Mutating a minibinder against the pentapeptide repeat protein MfpA

The target was the pentapeptide repeat protein MfpA from Pedobacter sp.

Target sequence: MNSNYVADKSFEKTDFRTIGLPSGEYEACRFTDCDFSECDFSNFSFTDCEFVDSNLSLVKLIYTGFRDVRFTCCKMMGLHFDQCNDFGLSFSFDKCVLDQSVFFRKKLKKIIFKNCQLK

Starting binder sequence: SENSIFPPEEQRRIALEAIRELIAEVEKEYGGDIEIIFPFAPGFPAEGIMNMARFLVRNYGSPEVEAILRKYEALLNQ

The predicted pose of the binder on its target:
């Protein structure tokens, strides 16, 4: 098995641009003050995860799974959410910068953009 | 707050009306497969609300949705 399963972990103040987040499935994980900018999350799965004060700008999201994921105070510029895995897709954004991010015709049963910038 | 003839709170009321009408039209066209919620804090500026309206048109636009945005932008730029 070449993919990871990671549960109930907290990651803080980490520059993942240099070390990369290992490909896999993350459940009930919290990422605080982390830099993922330009990382490749293709085929990753995040369930019941939180991203706080983190930079996810220009992350690749091809078939990325998001189920019950919350983003708070995140810089999320230029993301292609229309490329995400549709299965169980659910997320919400609070105080995020989502400029140039794309949701083109993505069917989203319930999505909340609270205090976000969406230029 | 641009060249509008309306005071800021009236601009905000118009922007809220615009985004509500846009959401309703998008949700109608998608047969209820989409539900998008924009909670706005008290005093959130009309410009920010209209940026979210433009986001809807950019991602879910149709001739009818685009016409709604043009109507409200014209009103706010009076």
């Amino acid at each position: 098995m070449n993919s990871n399963y990671v549960a109930d972990k907290s990651f803080e103040k980490t520059d993942f641009r240099t070390i990369g987040l290992p490909s896999g499935e993350y459940e009930a994980c919290r990422f605080t003050d982390c830099d993922f900018s330009e990382c490749d999350f293709s085929n990753f799965s995040f369930t019941d995860c939180e991203f706080v004060d983190s930079n996810l700008s220009l992350v690749k999201l091809i078939y990325t799974g998001f189920r019950d994921v919350r983003f708070t105070c995140c810089k999320m510029m230029g993301l292609h959410f229309d490329q995400c895995n549709d299965f169980g897709l659910s997320f919400s954004f609070d105080k995020c910068v989502l400029d140039q991010s794309v949701f083109f015709r993505k069917k989203l049963k319930k999505i909340i953009f609270k205090n976000c910038q969406l230029k | 707050s641009e060249n509008s003839i309306f005071p800021p709170e009236e601009q905000r009321r118009i922007a809220l009306e615009a985004i509500r009408e846009l959401i309703a039209e998008v949700e109608k066209e998608y047969g209820g497969d989409i539900e998008i919620i924009f909670p706005f804090a008290p005093g959130f500026p009309a410009e920010g609300i209209m940026n979210m309206a433009r986001f809807l048109v950019r991602n879910y636009g149709s001739p009818e949705v685009e016409a709604i945005l043009r109507k409200y932008e014209a009103l706010l730029n009076q």

All structures and changes in binding described here were computed, reflecting a model's assessment of each variant's interface, and none was measured.

The first trial made the binder mutations I34->V/Y60->A. In the binder's strand, I34 had rested against target K107, while Y60, in the second helix, had touched target R105 and K106 and hydrogen-bonded to the K106 backbone. The pair was predicted to impair binding severely. The variant could not be placed reliably on the target. Loss of the tyrosine's contacts was a plausible cause, although the two effects were not separated.

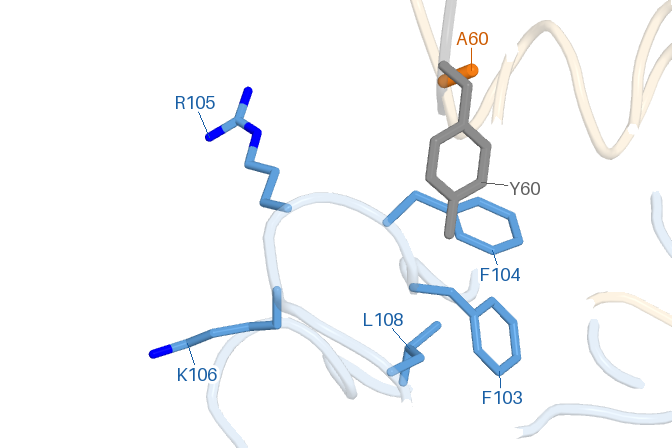
Y60->A is shown with the old side chain in gray, the new one in orange, and target F103, F104, R105, K106 and L108 in blue. Each close-up shows one of several predicted models, with close polar atoms joined by dashes; only those that persist from model to model count as bonds in the text.

The second trial, also on the starting design, was E35->Y/N59->L. Strand residue E35 had paired with the backbone of target L108 and I111 and touched K110; helix residue N59 had hydrogen-bonded to the backbone of target F103, F104 and R105. This variant came out far behind in the prediction, with no dependable binding geometry. Leucine cannot make asparagine's side-chain hydrogen bonds, but either mutation could have been responsible.

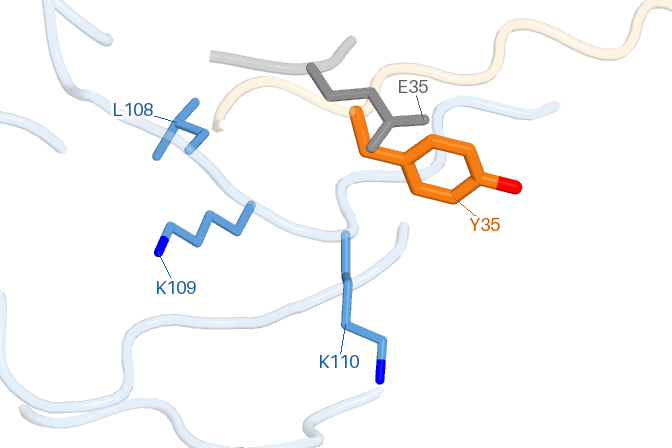
E35->Y is shown beside target L108, K109 and K110.

Next, N51->D altered a second-helix residue that had only grazed target L118 and K119. It was predicted to improve binding, and the variant became the current lead. D51 settled against target K119, suggesting a favorable pairing of charges, although binder Y60 lost its packing against target K106.

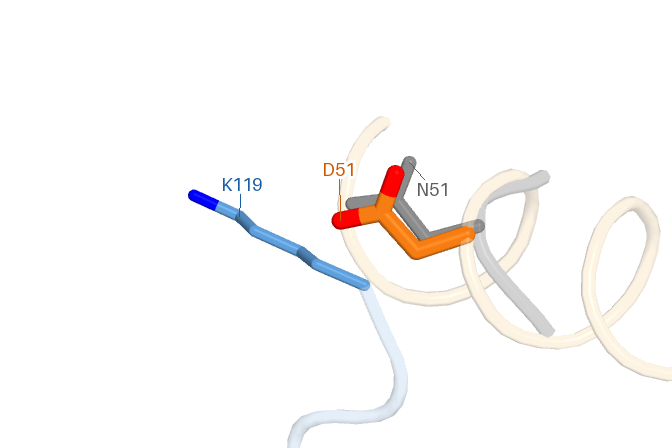
N51->D is shown with target K119.

F38->Y added a hydroxyl to a strand residue that lay against target F113. The mutation was predicted to be deleterious and was dropped. Y38 still met F113, and binder M52 joined it, but binder D51 left target K119. The hydroxyl may have been poorly accommodated in these nonpolar surroundings.

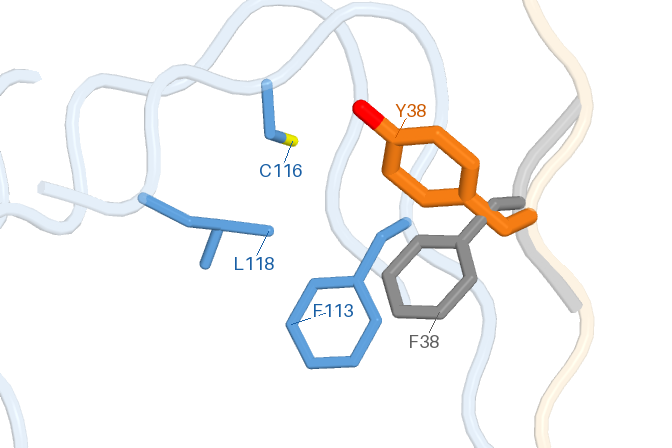
F38->Y is shown near target F113, C116 and L118.

D51->E lengthened the acidic side chain touching target K119. This was predicted to be neutral, so D51 stayed. E51 contacted target L118 and K119 and hydrogen-bonded to their backbone, but also approached target D99, whose like charge may have offset the gain.

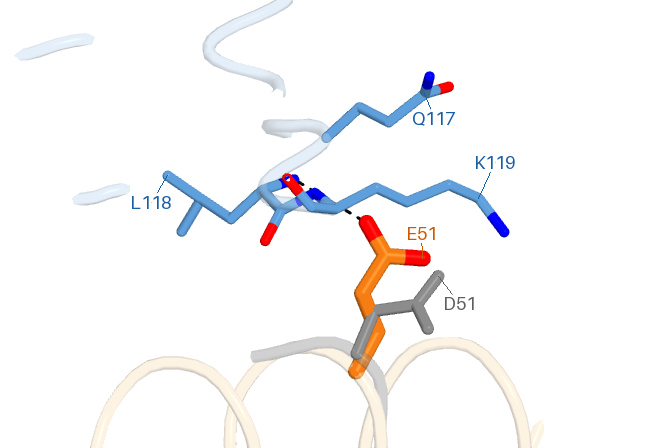
D51->E is shown with target Q117, L118 and K119.

I34->K placed a charge at a strand position that, in the current lead, only brushed target K106, K107 and L108. The variant was predicted to bind much more weakly and was discarded. K34 found no stable partner, binder D33 lost its salt bridge to target K107, and binder E35 lost its backbone bond to target L108. Repulsion from the target's lysines probably loosened this end of the strand.

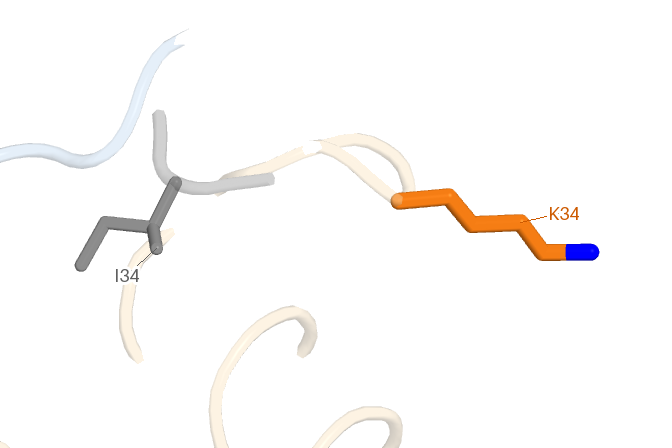
I34->K is shown with the old binder laid onto the new pose and no target residue near enough to draw.

I34->V/M52->A shortened that same lightly engaged residue along with helix residue M52, which had leaned on target C116 and L118. The pair came out far ahead in the prediction and became the current lead. Both new residues made only glancing contact, but elsewhere binder F44 reached target N115, binder R58 bonded to the backbone of target K119, and binder Y60 regained its packing on target K106. Less bulk may have allowed better seating, though neither mutation could be credited alone.

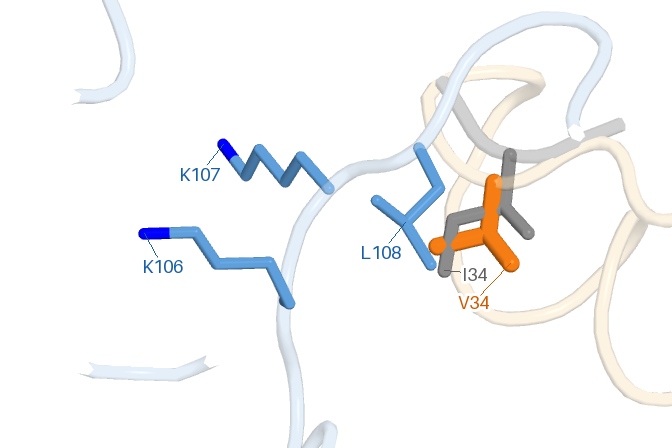
I34->V is shown beside target K106, K107 and L108.

F44->N replaced the loop aromatic that now lay on target N115. It was predicted to impair binding, and F44 was retained. N44 scarcely reached N115, and binder N59 lost its packing against target F104. New contacts from binder Y30 and G61 to target R105 apparently did not make up for the ring's broad surface.

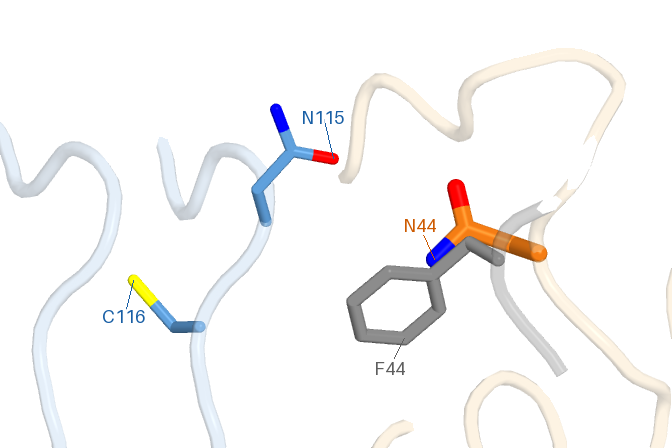
F44->N is shown with target N115 and C116.

P39->E changed a strand residue that had touched target I112 and K114 and paired with the backbone of N115. The mutation was predicted to be beneficial and joined the current lead. E39 kept the K114 and N115 contacts and added a backbone hydrogen bond to target F113, while binder G32 and D33 engaged target K109. Proline lacks an amide hydrogen, so supplying one probably extended the strand pairing; the negative charge may also have suited K114.

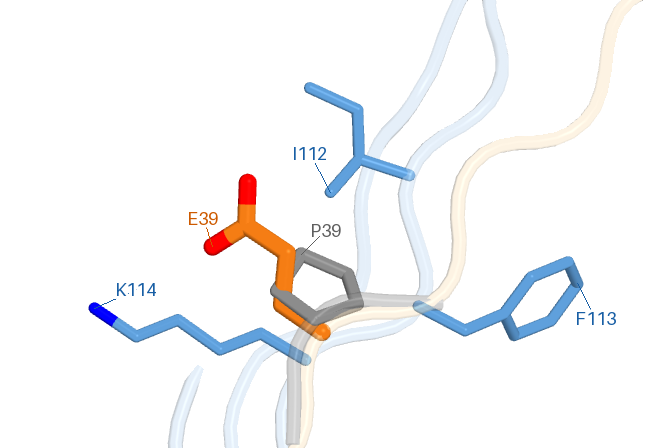
P39->E is shown alongside target I112, F113 and K114.

E35->R reversed the charge of a strand residue that touched target K109 and paired with the backbone of L108, K110 and I111. The variant came out level in the prediction and was not adopted. R35 kept the bonds to L108 and I111, suggesting that the backbone mattered more here than the charge.

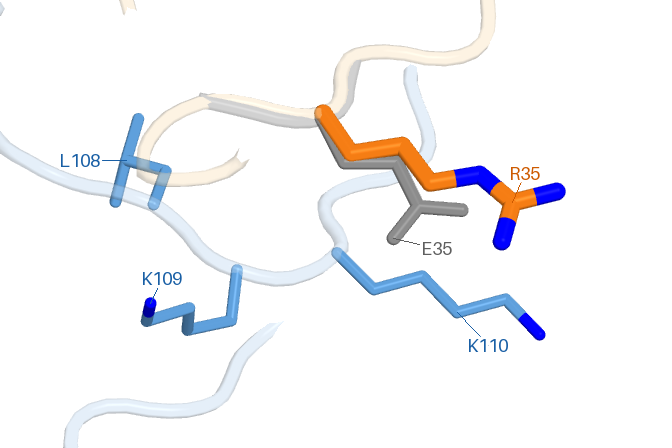
E35->R is shown with target L108, K109 and K110.

In the trial of I37->R, the original strand residue had bonded to the backbone of target I111 and F113 and rested on I112. Predicted binding was essentially unchanged, and I37 stayed. Arginine preserved these contacts, perhaps because its aliphatic stem could stand in for isoleucine.

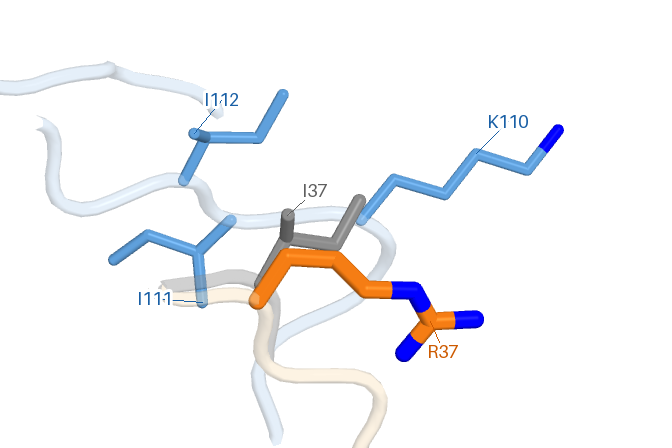
I37->R is shown near target K110, I111 and I112.

I36->F/F38->M exchanged strand residues that both touched target F113, with I36 also meeting target I111 and F38 meeting target L118. The pair was predicted to be neutral and was set aside. F36 kept its partners, while M38 held F113 but lost L118. This patch seemed to accept different nonpolar shapes.

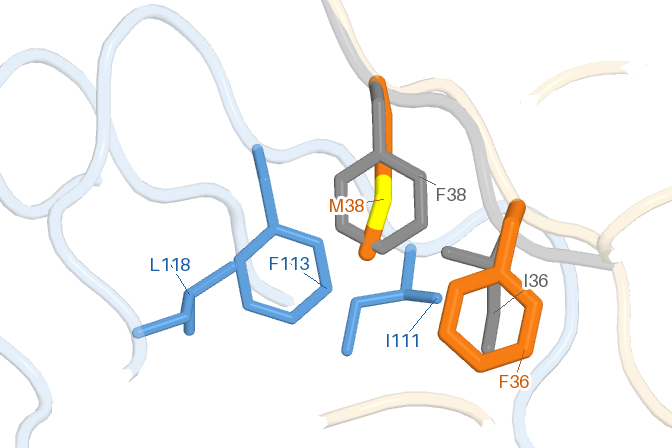
I36->F/F38->M is shown against target I111, F113 and L118.

V34->L enlarged the strand residue skimming target K106, K107 and L108. It came out even with the current lead in the prediction, so V34 remained. Leucine reached L108, but binder G32 and D33 lost their bonds to target K109, possibly cancelling the benefit.

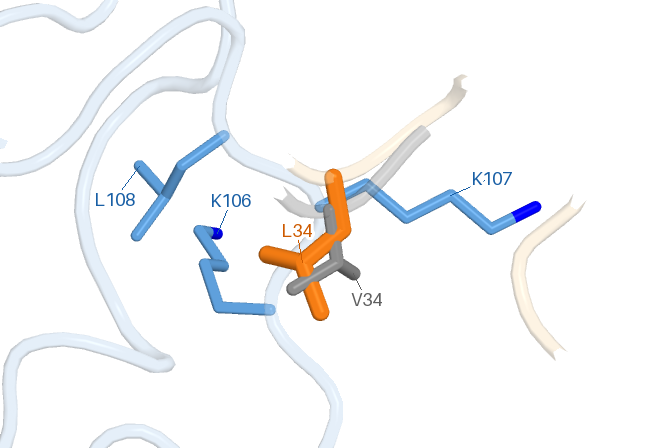
V34->L is shown with target K106, K107 and L108.

D33->F/A41->Q altered the loops flanking the strand. D33 had formed salt bridges with target K107 and K109, and A41 a backbone hydrogen bond to target N115. The combination was predicted to be neutral and was not kept. F33 lay against K107, and Q41 kept its bond while adding packing on N115, which may have balanced the lost salt bridges.

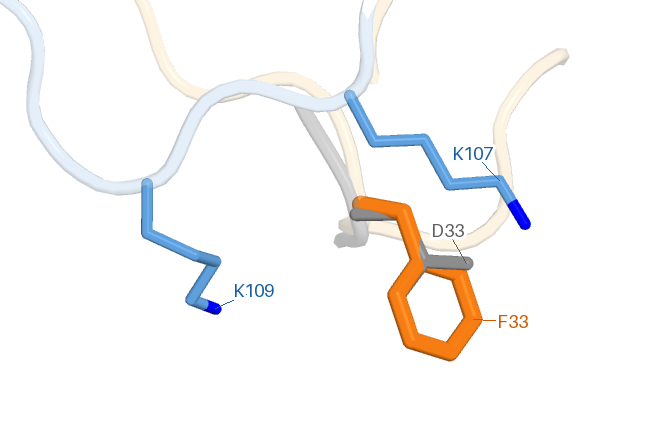
D33->F is shown beside target K107 and K109.

I37->V trimmed the strand side chain resting on target I112. The variant was predicted to bind about as tightly as the current lead, which stood. Valine retained that contact and the backbone bonds to target I111 and F113, again implying a permissive position.

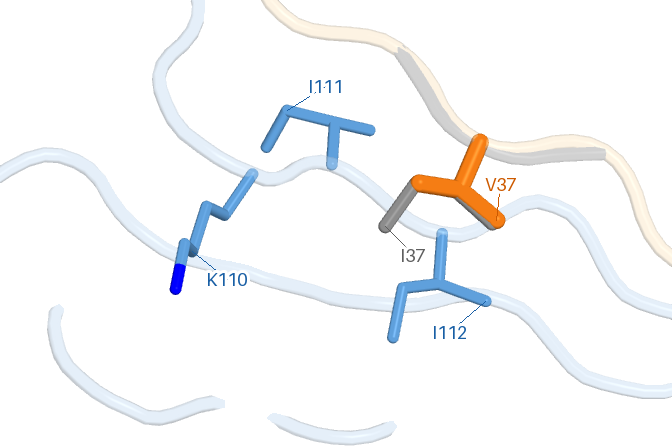
I37->V is shown with target K110, I111 and I112.

E35->V/I36->V changed adjacent strand residues, the former touching target K109 and the latter target I111 and F113. The prediction was again neutral, and neither was carried forward. V35 kept its backbone bonds and touched target K110, while V36 met target L108 and F113. Valine's preference for strands probably helped preserve the pairing.

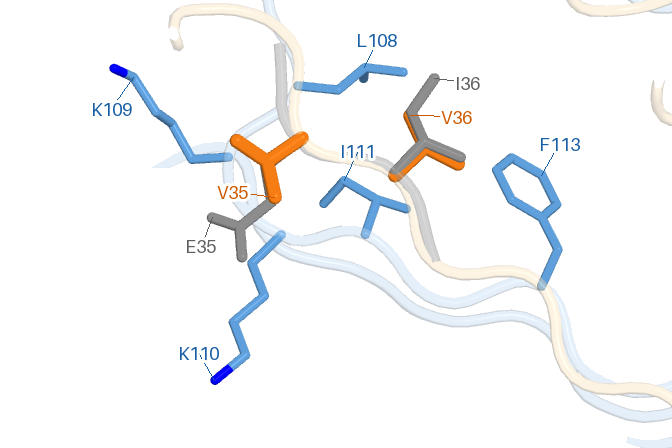
E35->V/I36->V is shown along target L108, K109, K110, I111 and F113.

F55->L reduced a helix residue nestled against target F103, F113 and L118. Predicted binding held steady, and F55 was kept. Leucine lost F113 but still covered F103 and L118, suggesting that an aromatic ring was not essential.

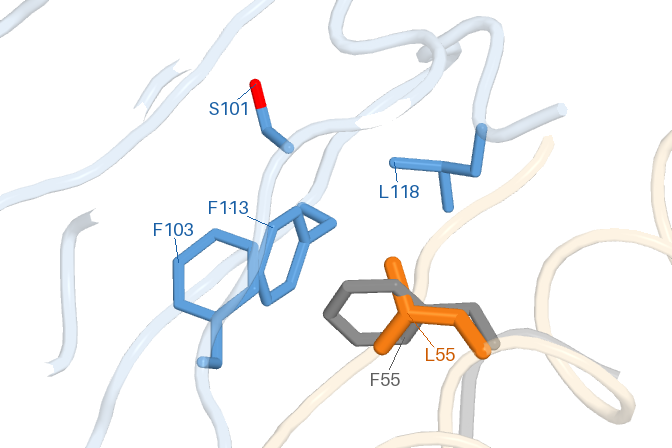
F55->L is shown among target S101, F103, F113 and L118.

F38->V/Y60->E removed a strand aromatic that touched target F113 and L118 and a helix aromatic that engaged target R105 and K106. The variant was predicted to bind more weakly and was rejected. V38 retained only F113, E60 hardly reached its basic neighbors, and binder G32 and D33 lost their bonds to target K109. Complementary charge seemed a poor substitute for tyrosine's packing, although the smaller residue at 38 may have contributed.

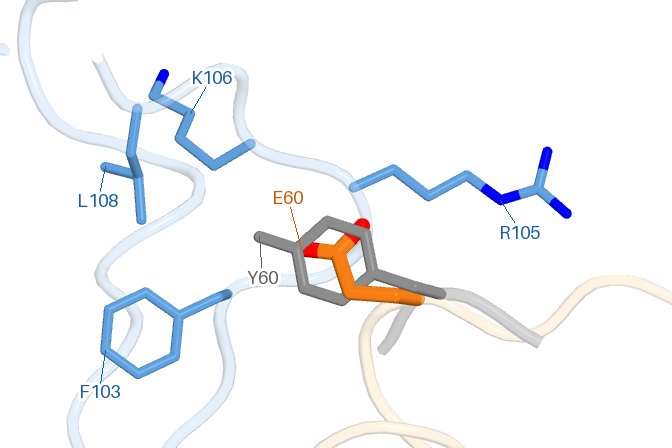
Y60->E is shown near target F103, R105, K106 and L108.

The best design overall carried I34->V/P39->E/N51->D/M52->A. It had a confidently modelled interface and was predicted to bind far more tightly than the starting design.

Final binder sequence: SENSIFPPEEQRRIALEAIRELIAEVEKEYGGDVEIIFEFAPGFPAEGIMDAARFLVRNYGSPEVEAILRKYEALLNQ

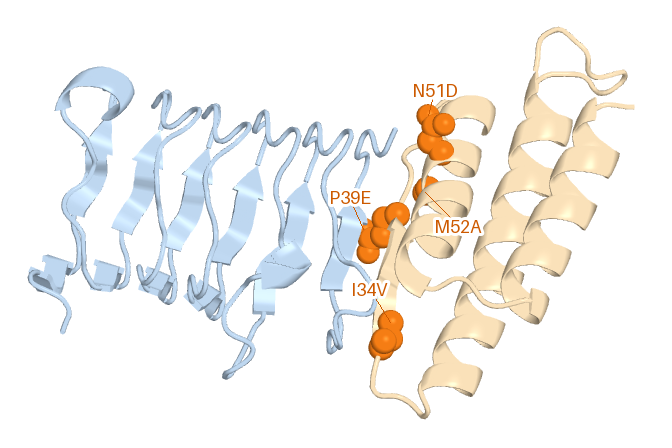
The whole final complex is shown with the target in pale blue, the binder in pale orange and the mutated side chains as orange spheres.

Against this target, the predictions favored a binder whose residues 33 to 39 paired with the target backbone from L108 to N115, with glutamate preferred to proline at 39. Side chains at binder positions 35 and 37 could vary widely. Nonpolar residues at binder positions 36, 38 and 55 covered target F103, I111, F113 and L118, with some latitude in shape. Binder N59 and Y60 held the target loop from F103 to K106, and variants replacing either fell behind, though always alongside another mutation.

The predictions also favored an acidic residue at binder position 51 beside target K119, phenylalanine at 44 against target N115, and the combination of valine at 34 with alanine at 52. The changes to avoid in the binder were a lysine at 34 near the target's lysine-rich loop, a hydroxyl on the ring at 38, and a small polar residue at 44.